Target: polymerase beta nucleotidyltransferase domain-containing protein from Eubacterium sp. An11

Target sequence: MIMVIYTRMKKETLQGLNKSCLVSKRHLDAINKCVEIIQCFDLVFEEIILFGSCAKSRSRFGSDIDLMILVNEMPPKKKIFDLKNILCDEIEMKSGIEVDLKVATVTNFNSAKSFFYNVIKKDGIILWKS

Starting binder: MSDEEIERLMKEAYELRREYRKYRREFIKALEQNGNPGKLTEETRKLLKEALKYFREYKKIREKLQ

All structures and binding outcomes here were computed, and none was measured in a laboratory.

## Candidate 1: A13→E

Binder A13, in helix 1, rested against target F81. By the model's reckoning, A13→E bound far more weakly than the template (the best design so far, here the starting binder). No reliable pose emerged. A larger, charged side chain probably fitted poorly against the aromatic ring.

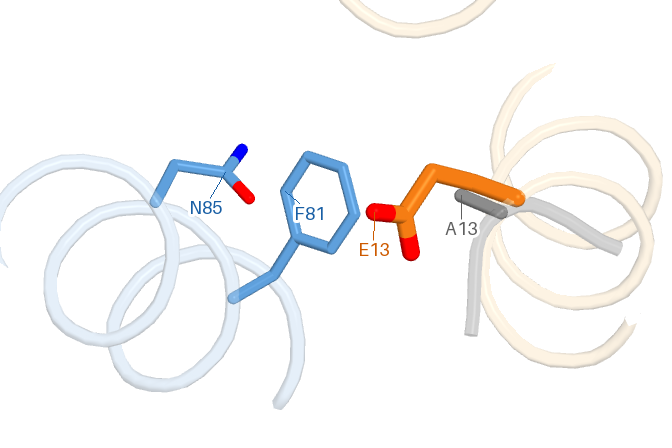
A13→E beside target F81 and N85, with the old side chain gray, the new one orange and target residues blue. The close-ups each come from a single predicted structure, whose polar contacts are dashed; the text counts only contacts that most of the models share.

## Candidate 2: M10→F + R17→Y + R21→L

In helix 1, M10 lay against target K77, K78 and F81, and R17 grazed target K84 and C88. R21 touched target E98, salt-bridged to E92 and hydrogen-bonded to the V99 backbone. Given these swaps, the binder would likely bind far worse. It could not be placed with confidence. Leucine cannot make R21's polar bonds, though any swap could have contributed.

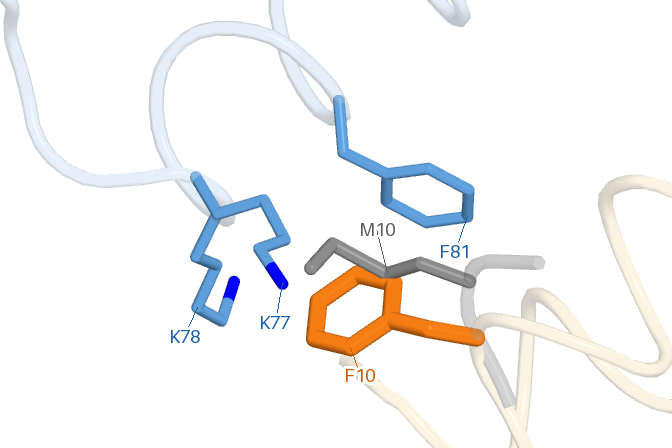
M10→F with target K77, K78 and F81.

## Candidate 3: R21→Q

This swap changed only R21, the partner of target E92, E98 and V99. Judged against the template, the predicted hold was looser. Q21 hydrogen-bonded to target E98 but lost E92 and V99. Binder R17 took over the E92 salt bridge, apparently without making up for it. This acidic patch seemed to favor arginine's reach and charge at 21.

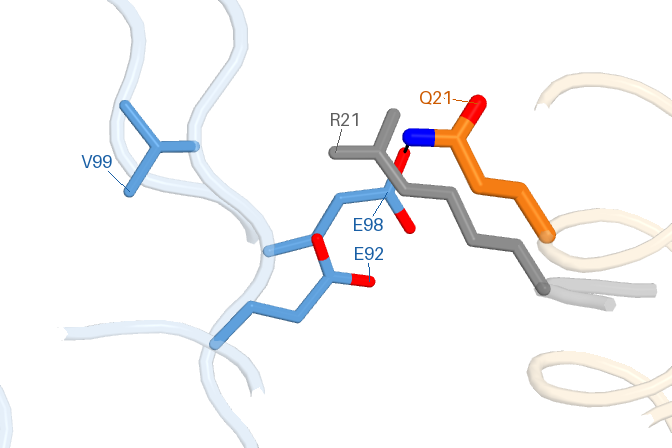
R21→Q with target E92, E98 and V99.

## Candidate 4: M10→L + G35→I + R62→Y

M10 met target K77, K78 and F81, while loop residue G35 had no lasting contact. R62, in helix 2, lay along target F81 and N85 and salt-bridged to D89. When modelled, the swaps hurt binding greatly. L10 kept methionine's partners, and I35 stayed clear. Y62 hydrogen-bonded to target N85 but lost D89, which binder K59 picked up. Losing the arginine or straining the loop may have been costly.

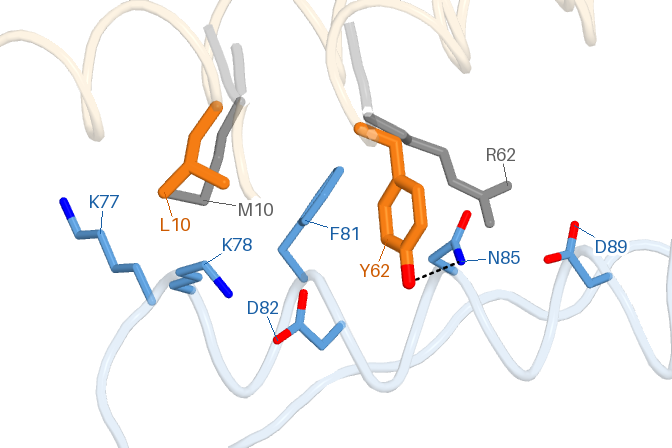
M10→L and R62→Y with target K77, K78, F81, D82, N85 and D89.

## Candidate 5: R21→N + Y58→H + K59→H

R21 engaged target E92, E98 and V99. In helix 2, Y58 hydrogen-bonded to target N85 and touched C88, while K59 brushed D89. Predicted binding after these swaps was reduced. The binder moved: N21 kept only target E98, H58 scarcely reached N85, and H59 lost contact. Binder R17 took over the bonds to target E92 and V99, but the shorter replacements probably gave up too much.

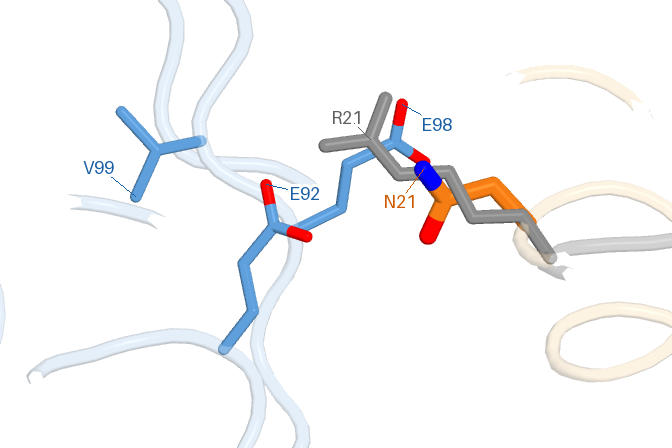
R21→N with target E92, E98 and V99.

## Candidate 6: M10→Y + Y20→G + R62→L

M10 sat against target K77, K78 and F81, Y20 in helix 1 skimmed E92 and M93, and R62 met F81, N85 and D89. The model rated this variant a far weaker binder. In an altered pose, Y10 hydrogen-bonded to target K78 and D82, G20 touched nothing steadily, and L62 kept only N85. Binder E7 lost its salt bridge to target K77. Lost charge pairs and a helix-loosening glycine were plausible causes.

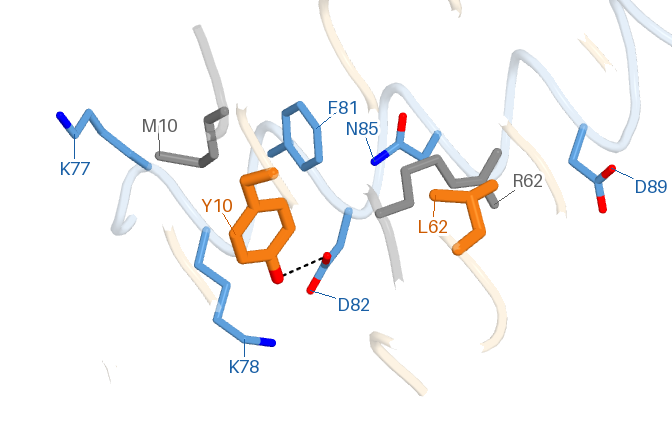
M10→Y and R62→L with target K77, K78, F81, D82, N85 and D89.

## Candidate 7: R21→Q + F55→L + L65→F

R21 bonded to target E92 and V99. In helix 2, F55 touched target M93, while L65 touched F81 and made a backbone hydrogen bond to K78. With these swaps, binding was expected to be far worse. The binder repositioned, and Q21 again held only target E98. L55 kept M93, and F65 met K78 and F81 without the hydrogen bond. The drop exceeded that of R21→Q alone, suggesting a further cost in helix 2.

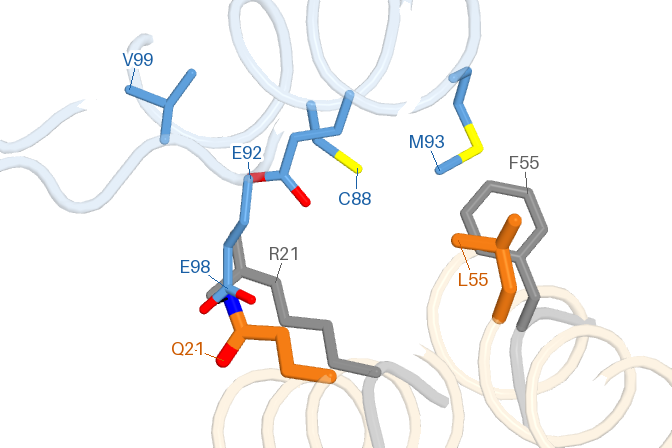
R21→Q and F55→L with target C88, E92, M93, E98 and V99.

## Candidate 8: R24→K

R24, in helix 1, hydrogen-bonded to the backbone of target loop residue G96. The variant's computed hold was neither firmer nor looser than the template's. K24 traded that bond for salt bridges to target E92 and E98, apparently an even exchange. The swap was not kept.

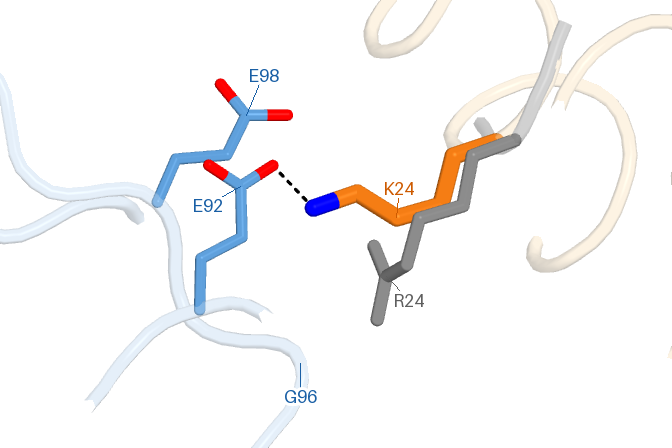
R24→K with target E92, G96 and E98.

## Candidate 9: R24→M

Here the same arginine, bonded to target G96, became methionine. In the model, this helped binding, and the variant became the template. M24 only grazed target G96, but the binder resettled. Its R17 met target C88, I28 met F61, and R21 gained a salt bridge to E98, while L65 lost its bond to K78. The benefit probably came from this new seating more than from methionine's own contact.

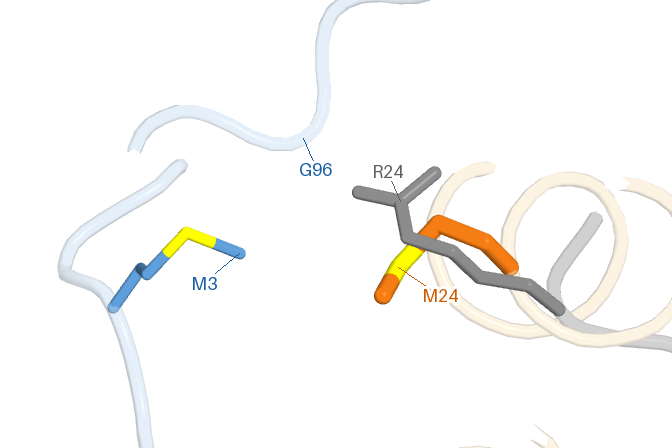
R24→M with target M3 and G96.

## Candidate 10: K11→D

K11, in helix 1, had no persistent target contact. Predicted binding after K11→D was essentially unchanged. D11 also stayed clear, which probably explained why reversing the charge mattered little. The template kept K11.

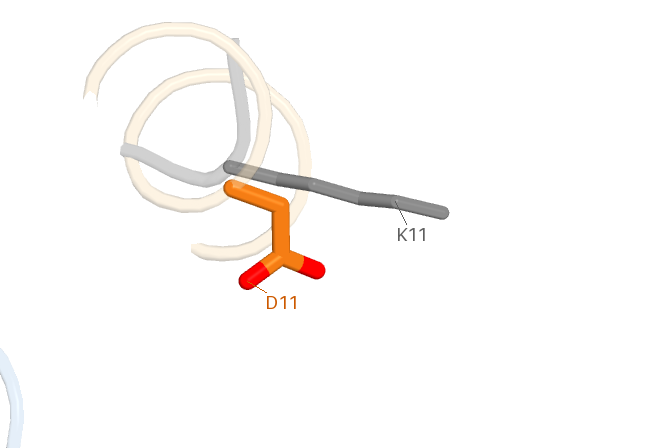
K11→D, with no target residue near enough to draw.

## Candidate 11: E7→W + A13→I + F55→V

In this template, E7 in helix 1 only brushed target K77, A13 touched F81, and F55 covered C88, D89 and M93. By the model's estimate, the variant bound far more weakly. W7 lost contact, I13 merely skimmed target N85, and V55 kept only M93. As the binder moved, its M10 left target K77 and K78, and Y14 left F81. Crowding at 13 and reduced coverage at 55 were both possible causes.

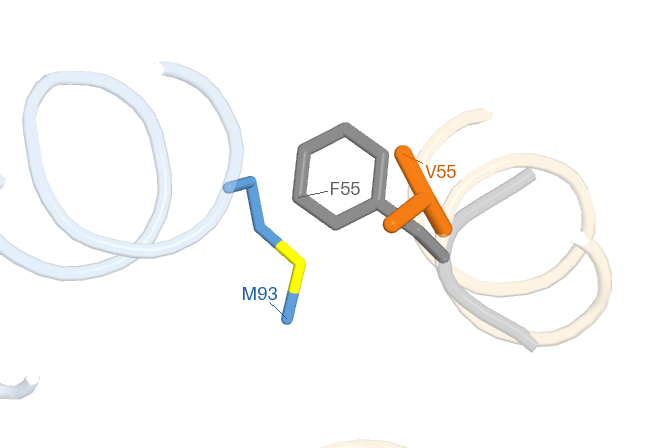
F55→V with target M93, the old binder laid onto the new pose.

## Candidate 12: A13→F + R17→W + Y20→L

Along helix 1, A13 touched target F81, R17 touched C88, and Y20 now lay against C88 and M93. With these swaps, the binder would likely bind far worse. No trustworthy pose was found. Bulky rings at 13 and 17 may have kept the helix from settling against the target.

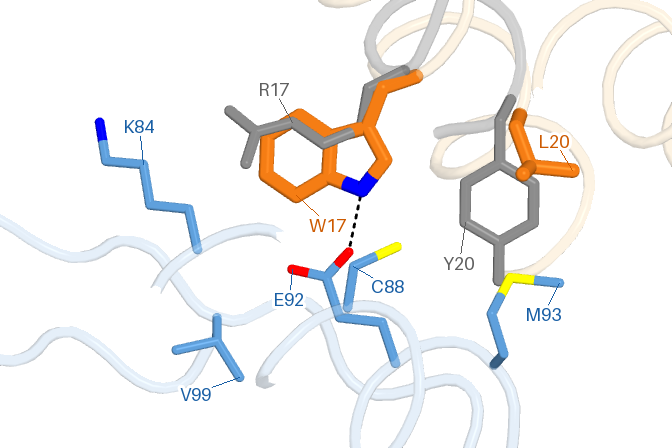
R17→W and Y20→L with target K84, C88, E92, M93 and V99.

## Candidate 13: Y20→F + K39→P + K49→D

Y20 met target C88 and M93. Neither K39 in the loop nor K49 in helix 2 made lasting contact. The predicted hold was firmer than the template's, and all three swaps were carried forward. F20 added target E92 to its partners, and binder M24 and I28 closed onto target G96. P39 and D49 stayed clear. Dropping the hydroxyl may have let the ring sit more snugly, but proline could also have stiffened the loop, and no swap was isolated.

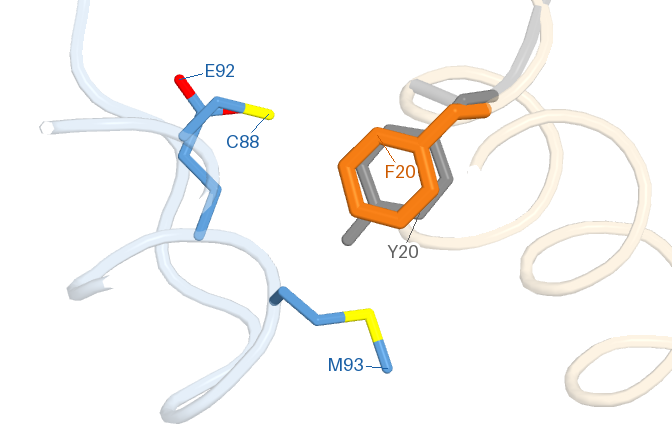
Y20→F with target C88, E92 and M93.

## Candidate 14: F20→W + L31→K + R62→F

F20 lay against target C88, E92 and M93, L31 in helix 1 brushed F61, and R62 engaged F81, N85 and D89. The swaps hurt computed binding badly. W20 kept its partners, K31 lost contact, and F62 ceded target D89 to binder K59. The binder shifted, pulling M24 and I28 off target G96. The larger ring may have propped the helix away, although losing R62 could also have mattered.

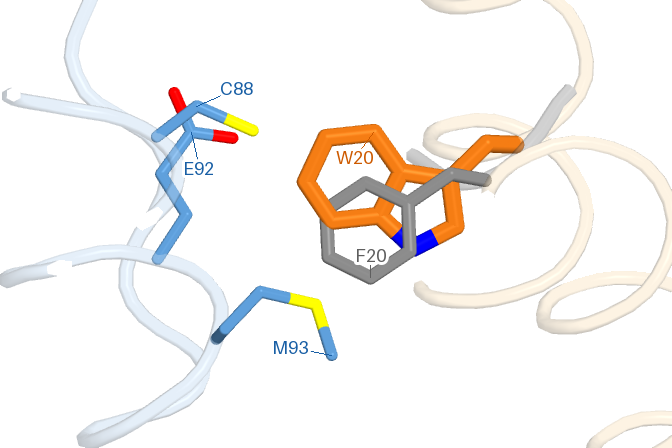
F20→W with target C88, E92 and M93.

## Candidate 15: L52→M

L52, in helix 2, rested on target M93. Modelled binding after L52→M was about the same. M52 kept that contact, suggesting that either nonpolar side chain served. The template retained leucine.

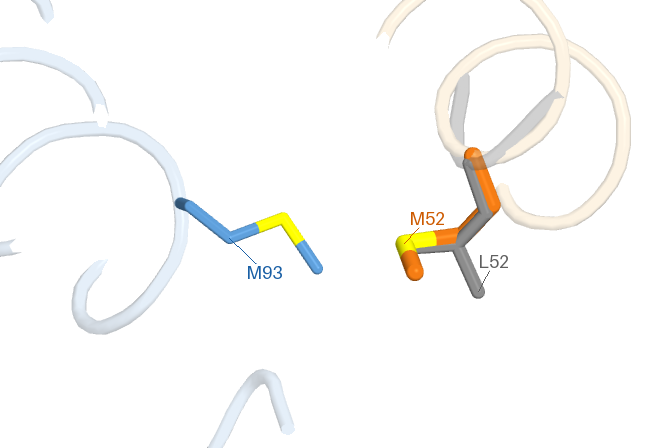
L52→M with target M93.

## Candidate 16: F20→I + G35→L + R62→K

F20 covered target C88, E92 and M93, loop residue G35 grazed I5, and R62 met F81, N85 and D89. The model judged this variant a far weaker binder. I20 kept only target M93, and L35 skimmed Y6. K62 preserved the D89 salt bridge but lost F81. Binder L52 also left target M93, and F55 left C88. Keeping the charge at 62 was not enough here, perhaps because nonpolar packing had thinned.

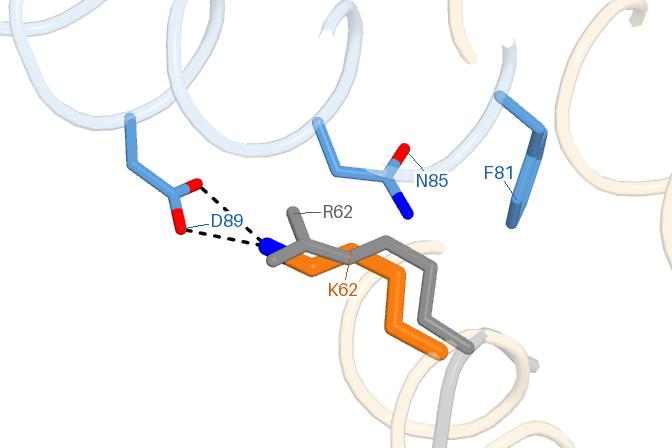
R62→K with target F81, N85 and D89.

## Candidate 17: Y14→L + R25→L + E32→I

In helix 1, Y14 lay against target F81 and K84, R25 salt-bridged to E98, and E32 touched F61. Given these swaps, the binder was expected to bind far worse. Its placement was too uncertain to assign contacts. Losing an aromatic ring and a charge pair together may have been responsible.

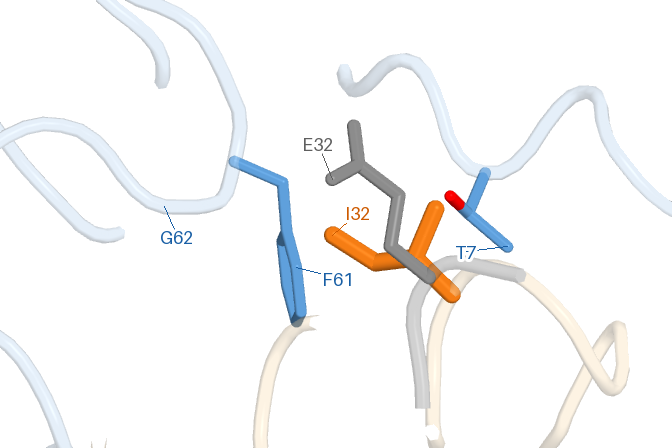
E32→I with target T7, F61 and G62, the variant laid onto the earlier design's pose.

## The resulting design

The best design was candidate 13, carrying Y20→F + R24→M + K39→P + K49→D. It was predicted to bind far better than the starting binder, with a confidently modelled interface.

Final binder: MSDEEIERLMKEAYELRREFRKYMREFIKALEQNGNPGPLTEETRKLLDEALKYFREYKKIREKLQ

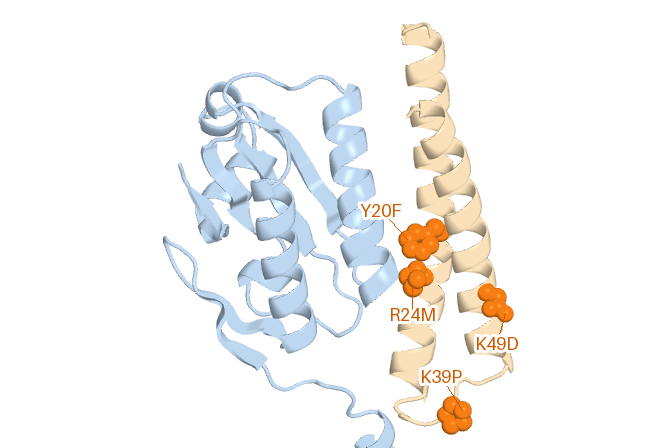
The whole final complex, with the target pale blue, the binder pale orange and side chains that differ from the start as orange spheres.

## What the predictions favored

The predictions favored nonpolar cover along the target's helical face. Binder M10, A13, Y14 and L65 surrounded target F81, with small alanine preferred to glutamate at 13. Binder F20 and F55 covered target C88 and M93, helped by leucine or methionine at 52. Uncharged methionine at 24 outperformed arginine, and binder I28 lay against the target's loops at F61 and G96.

Polar side chains framed this surface. Arginine at binder 21 reached target E92, E98 and the V99 backbone, and glutamine was a poorer substitute. Binder R25 paired with target E98, R62 with D89 and E7 with K77, while Y58 hydrogen-bonded to N85.

The clearest things to avoid were glutamate at 13 and a shorter, neutral residue at 21. Replacing R62, shrinking F55, putting bulky nonpolar residues at 13 or 35, or making 20 anything but phenylalanine or tyrosine also accompanied large predicted losses, though only in combination with other swaps.